Designing a minibinder for a proline-rich site on a Streptomyces oxidoreductase

A proline wedged between an arginine and a glycine marks this site on an oxidoreductase from an unclassified Streptomyces. Its strand continues through another proline and a leucine, with a long loop and several helices nearby. All structures and outcomes here came from a predictive model, and real binding may differ.

Target sequence: MSTARPAMSPEKRGTTMLELPTPRLLSDDQRDGRACPWCADPVTEDTGIDLGVRPGPLGTPIHPWACQPCVHRVAVERYGRHPRYCQRCERAPDRCEARRTLGRLVEETR

Starting binder, 80 residues: MTFKEMLKESEKIAKKEKKKEPKYEKAVISFMNAGLVINVAITYLDKNGNILDYEEIVFDDVDEKEREKIGKGIQVTVKL

In silico complex, binder last:
């Protein structure tokens, strides 16, 4: 079992699964990856976690980055909620890639 | 869930928001394949095409084949 943080894309790490707070209320710094979208604390490439490129207004990309504590908190919430709405988890919980990926993200960001 | 279901759900959300904000005349719904999920932005426009607001939806119960149909992105405009 790996304890090291691998260099993976946000899509593979699963941070793209984490829903942003109300996007219209995000500042430019939050949309551009300079401040956490949840707590507004400043982030850098050294301190932040890449949430992936997302569609903004008219599909124009935004690129949020978040602090590790907020990613952990939101990932824990999403991990608990995901099986309630996922048919794959209902039928074959050990085969749901999204659930497994969220679980790894929770562990990674402890 | 399928692309048609995602679009229907997104349209339902947009029409519900129109009831709260009658100035919304159109919604531009932008779908992006983000690996295990589909990220969706709904952009609300007035009659002149000015952006009034937008929101994000994440769909995480979408089969791989459906996600591949979206590819690099699909955009649908809906009159509200």
């Amino acid at each position: 079992m790996s304890t090291a943080r691998p260099a993976m894309s946000p899509e593979k790490r699963g941070t793209t699964m984490l829903e942003l707070p109300t996007p219209r209320l995000l500042s430019d710094d939050q949309r551009d990856g300079r401040a956490c979208p949840w707590c507004a604390d400043p982030v850098t490439e050294d301190t932040g976690i890449d949430l992936g490129v997302r569609p903004g207004p008219l599909g124009t990309p935004i690129h949020p980055w978040a602090c590790q504590p907020c990613v952990h908190r939101v990932a824990v919430e999403r991990y608990g909620r995901h099986p309630r709405y996922c048919q794959r988890c209902e039928r074959a919980p050990d085969r749901c890639e999204a659930r497994r990926t969220l679980g790894r993200l929770v562990e990674e960001t402890r | 869930m399928t692309f048609k279901e995602m679009l229907k759900e997104s349209e339902k959300i947009a029409k519900k928001e129109k009831k709260k904000e009658p100035k919304y005349e159109k919604a531009v719904i932008s779908f992006m394949n983000a690996g295990l999920v589909i990220n969706v932005a709904i952009t609300y426009l007035d009659k002149n095409g000015n952006i009034l607001d937008y929101e994000e939806i994440v769909f995480d119960d979408v089969d791989e084949k459906e996600r591949e149909k979206i590819g690099k992105g699909i955009q649908v405009t809906v009159k509200l």

The binder laid three strands against target R54 to G59 and L18 to L26, while its loops reached the helices. Each candidate was compared with the parent sequence, the best design up to that point. Mutations were always in the binder.

The first candidate changed L to G at position 36, a loop residue resting on target M17, E97 and T101. This was predicted to be tolerated, and the parent sequence was kept. Glycine only grazed target E11, suggesting that the leucine's packing had contributed little.

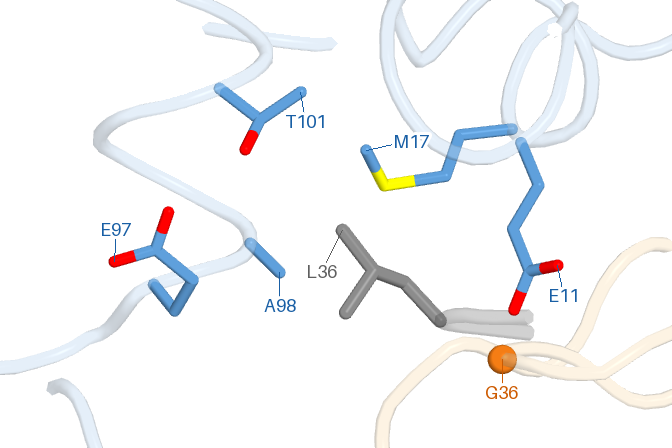
L to G at position 36 near target M17, E97 and T101, with the old side chain gray, the new one orange and target residues blue. Here and below, any dashes link polar atoms that lie close in one sampled model; some don't hold up in repeat predictions, and the text doesn't count them.

In the second strand, N to V at position 39 replaced an amide that hydrogen-bonded to the target's T16 backbone and touched P55. Predicted affinity was about level, so asparagine stayed. Valine kept only the P55 contact, implying that the hydrogen bond was dispensable.

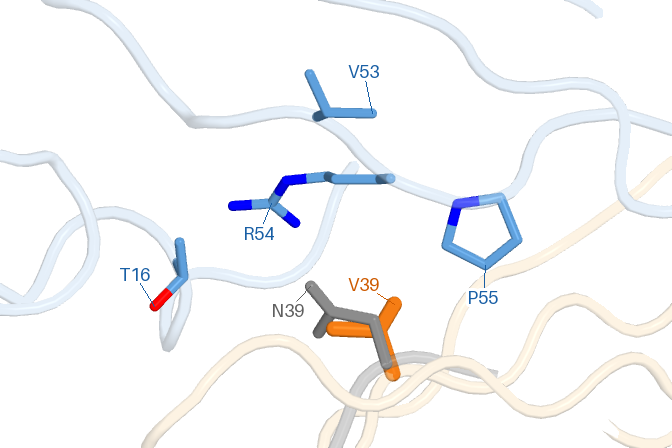
N to V at position 39, with target T16 and P55.

L to H at position 45 altered a residue on the same strand that just brushed target L58. The candidate underperformed in silico and was dropped. Histidine touched L58 just as lightly, so the contacts left the loss unexplained.

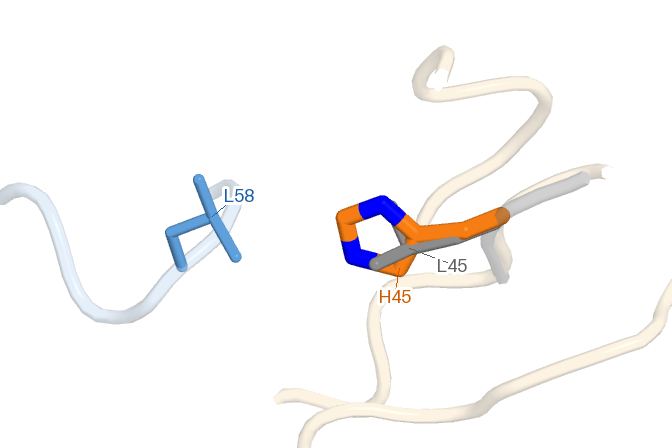
L to H at position 45 near target L58, with the old binder laid onto the new pose.

V to E at position 37 put a charge in a loop lying against target T16 and M17. It was predicted to weaken binding and was rejected. Glutamate kept that packing and hydrogen-bonded to T16, but perhaps not well enough to repay shedding water beside a methionine.

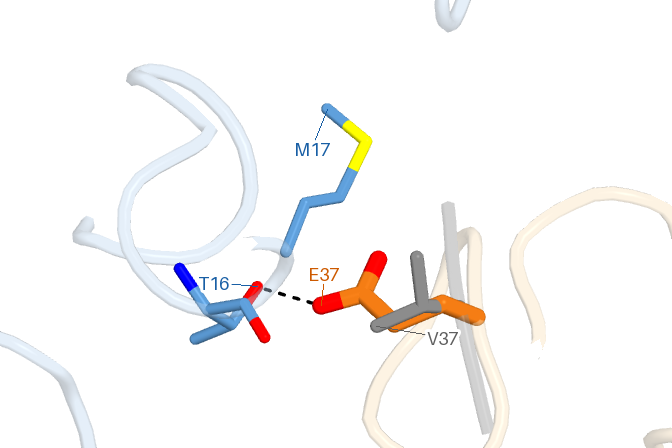
V to E at position 37, with target T16 and M17.

The next candidate combined N to E at position 39, A to L at position 41 and D to N at position 53. The old residues had touched target T16 and P55, P55 alone, and R24, respectively. The set was predicted to be severely damaging and was discarded. The model could not place the binder reliably, and no single mutation could be blamed.

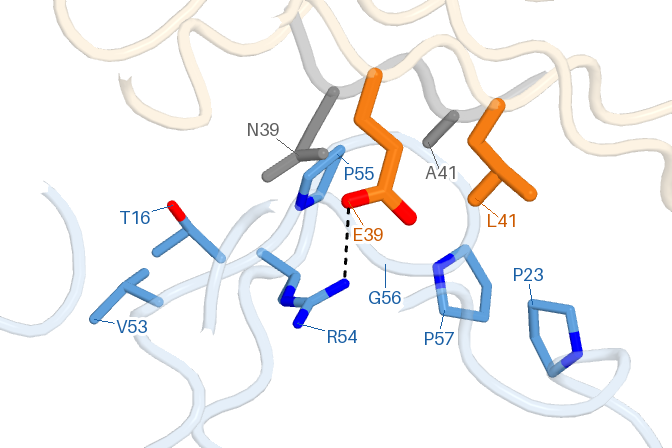
N to E at position 39 and A to L at position 41, with target T16 and V53 to P57.

In the first strand, M to K at position 32 replaced a side chain lying across target V53, R54 and P55. Predicted affinity was higher, and this became the parent sequence. Lysine still packed on P55 and hydrogen-bonded to the V53 backbone, its long carbon chain and terminal amine apparently suiting a proline beside an available carbonyl.

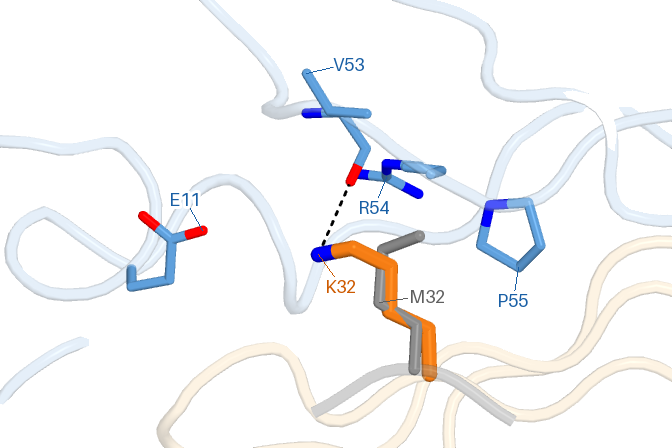
M to K at position 32, with target V53, R54 and P55.

D to L at position 60 changed a loop residue that formed a salt bridge with target R78 and a hydrogen bond with H82. It was predicted to destabilize the complex and was not kept. Leucine packed against both and against M17, but nonpolar contact seemed a poor substitute for pairing with the arginine's charge.

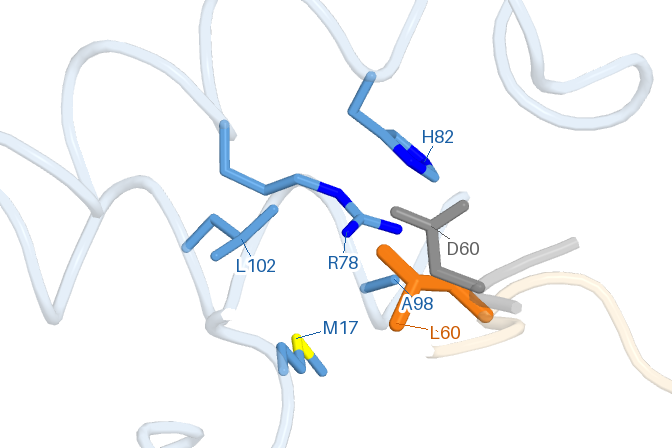
D to L at position 60, with target M17, R78 and H82.

K to I at position 32, A to G at position 41 and D to M at position 61 came together. Lysine had bonded to the target's V53 backbone, both it and alanine had touched P55, and aspartate had lain against C86. Predicted affinity was lower, leaving the parent sequence in place. Methionine added packing on target Y85, but the V53 bond vanished and glycine hardly reached P55. Either loss could have mattered.

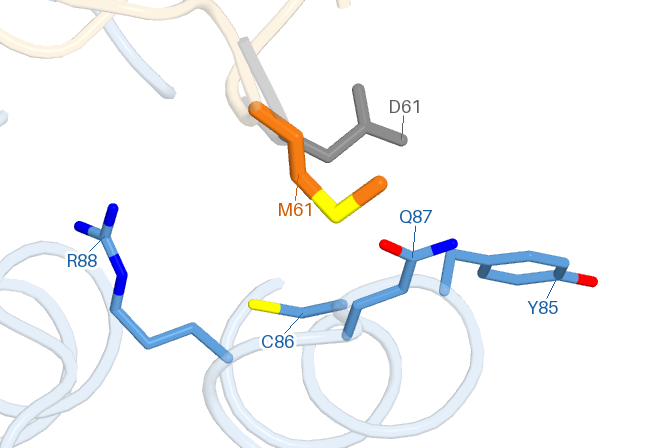
D to M at position 61, with target Y85 and C86.

In the third strand, V to E at position 58 replaced a residue nestled against target M17, E19 and R78. This was predicted to be damaging and was set aside. Glutamate gained a salt bridge to target R54, but lost the M17 and R78 packing and sat near E19, whose like charge probably repelled it.

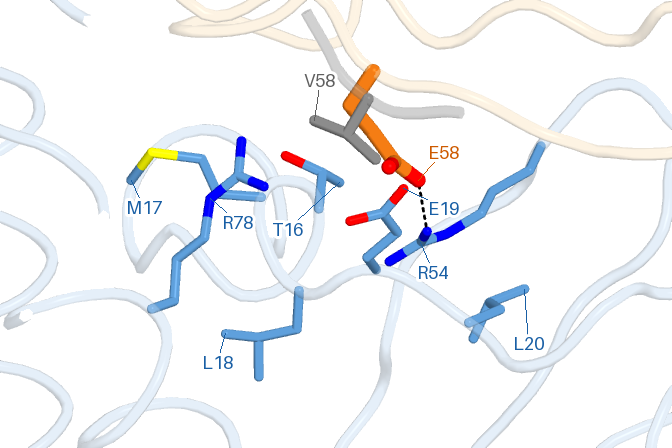
V to E at position 58, with target M17, E19, R54 and R78.

T to I at position 43 altered a second-strand residue that packed on target P57 and L58 and hydrogen-bonded to the L58 backbone. Predicted affinity fell sharply, and threonine stayed. Isoleucine touched only P57, and binder S30 lost its bond to the target's G59 backbone, suggesting that the larger, nonpolar side chain disturbed a close fit.

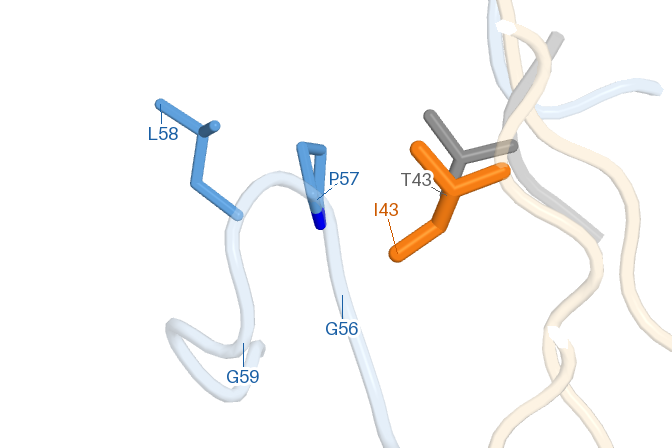
T to I at position 43, with target G56 to G59.

T to W at position 43 put a bulky ring where threonine had met target P57 and L58. It was predicted to destabilize the complex greatly and was rejected. Tryptophan lay on P57 and bonded to the target's G56 backbone, but lost L58, probably being too large to sit as threonine had.

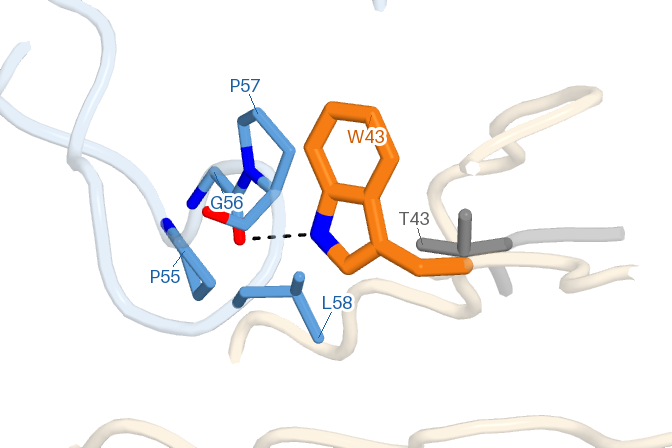
T to W at position 43, with target P55 to L58.

L to I at position 36 reshaped the side chain touching target E97 and T101. The predicted effect was neutral, and leucine remained. Isoleucine also reached target M17 and A98, so extra packing here appeared to earn nothing.

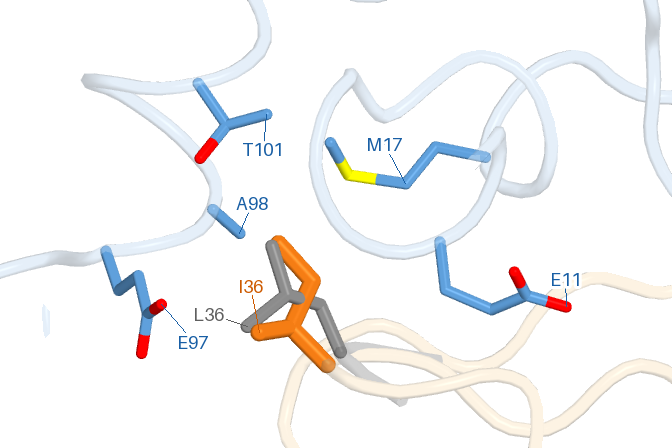
L to I at position 36, with target M17, E97, A98 and T101.

L to S at position 36 offered a small polar group in place of that packing on target E97 and T101. It was predicted to be tolerated, and the parent sequence stood. Serine merely skimmed target E11 and T16, further evidence that this position carried little load.

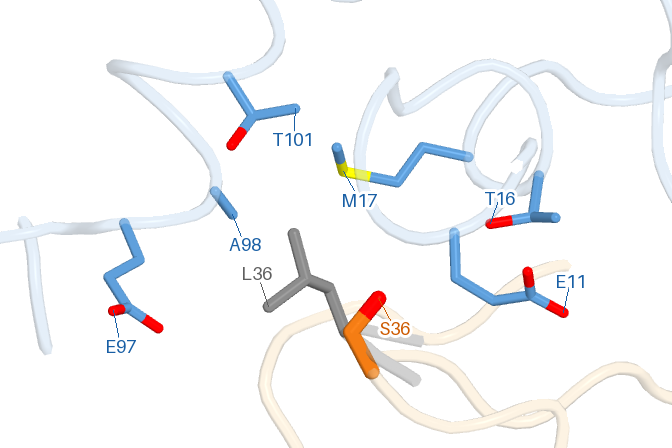
L to S at position 36, with target E11, T16, E97 and T101.

T to N at position 43 exchanged the hydroxyl bonded to the target's L58 backbone for an amide. The candidate underperformed badly in silico and was dropped. Asparagine bonded to the backbone of target G56 and L58, yet, like isoleucine and tryptophan, lost the L58 packing and the bond from binder S30 to G59. Threonine's shape therefore seemed to matter along with its hydrogen bonding.

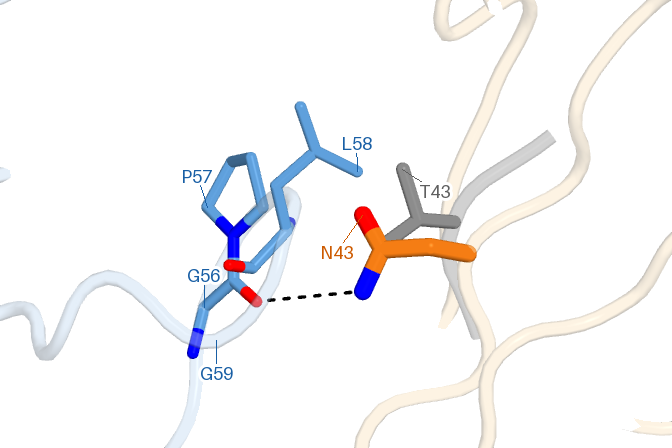
T to N at position 43, with target G56 to G59.

Y to H at position 54 shrank a third-strand ring that touched target T22, G56 and P57 and hydrogen-bonded to the P55 backbone. It was predicted to weaken binding, so tyrosine stayed. Histidine kept G56, P57 and the backbone pairing with target R24, but lost T22 and the P55 bond, probably for lack of reach.

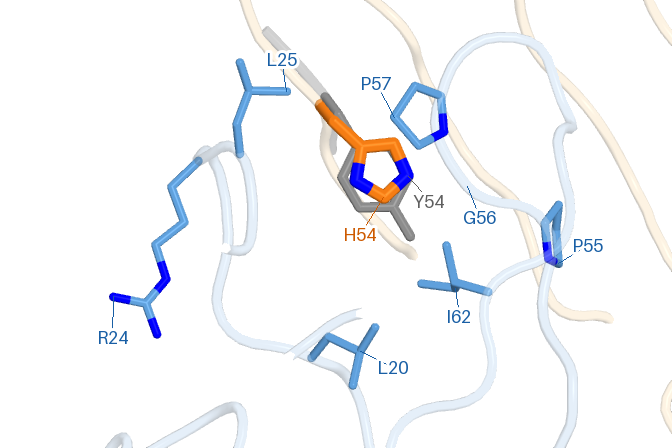
Y to H at position 54, with target R24, P55, G56 and P57.

Another candidate joined S to T at position 10, N to Q at position 39 and E to N at position 56. The helical serine had no lasting target contact, asparagine had engaged target T16 and P55, and glutamate had packed on L20, bonded to its backbone and formed a salt bridge with R54. The combination was predicted to be advantageous and became the parent sequence. Threonine stayed clear of the target, glutamine kept the T16 bond and touched R54, and the new asparagine only packed on L20. These contacts did not explain the gain or single out a mutation, though the salt bridge was evidently not essential.

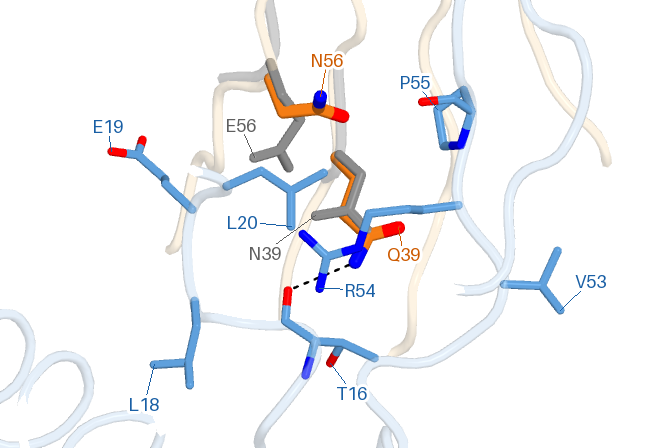
E to N at position 56 and N to Q at position 39, with target T16, L20, R54 and P55.

N to L at position 56 then replaced that third-strand amide resting on target L20. It was predicted to strengthen binding and was carried forward. Leucine packed on target L20, R54 and P55, and its backbone hydrogen-bonded with that of L20. It likely filled a largely nonpolar space between the target's loop and strand.

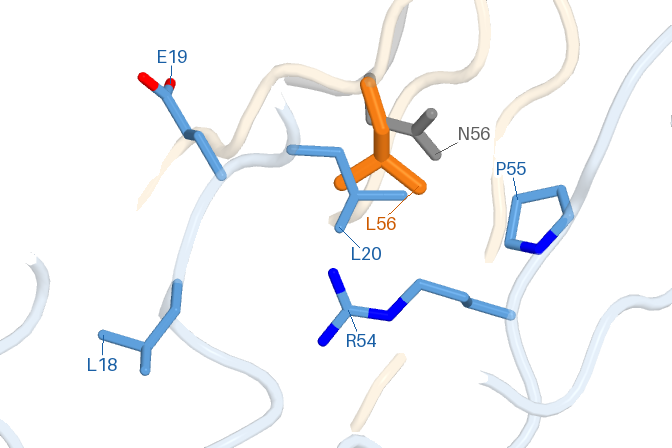
N to L at position 56, with target L20, R54 and P55.

That candidate was the best overall and far outperformed the starting design in silico, with a confidently modelled interface. It carried S to T at position 10, M to K at position 32, N to Q at position 39 and E to L at position 56.

Final binder: MTFKEMLKETEKIAKKEKKKEPKYEKAVISFKNAGLVIQVAITYLDKNGNILDYELIVFDDVDEKEREKIGKGIQVTVKL

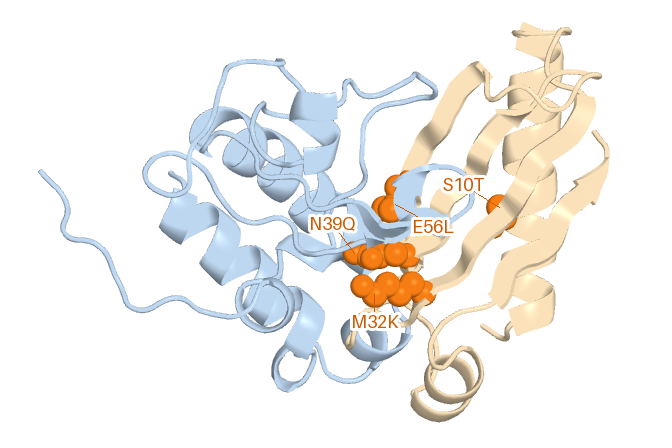
The final complex, with the target pale blue, the binder pale orange and side chains that differ from the start as orange spheres.

The predictions favored a binder that paired nonpolar packing along target V53 to G59 with hydrogen bonds to its backbone. Binder T43 was the most sensitive position tested alone, fitting P57 and L58 as no replacement did. Around target P55, the preferences were a long hydrogen-bond donor at binder position 32, tyrosine at position 54 and nonpolar leucine at position 56. Aspartate at position 60 suited target R78 and H82. Position 36 accepted varied side chains, and position 39 could do without its hydrogen bond. The predictions argued against glutamate in place of the valines at positions 37 and 58, histidine at position 45, and giving up threonine at position 43.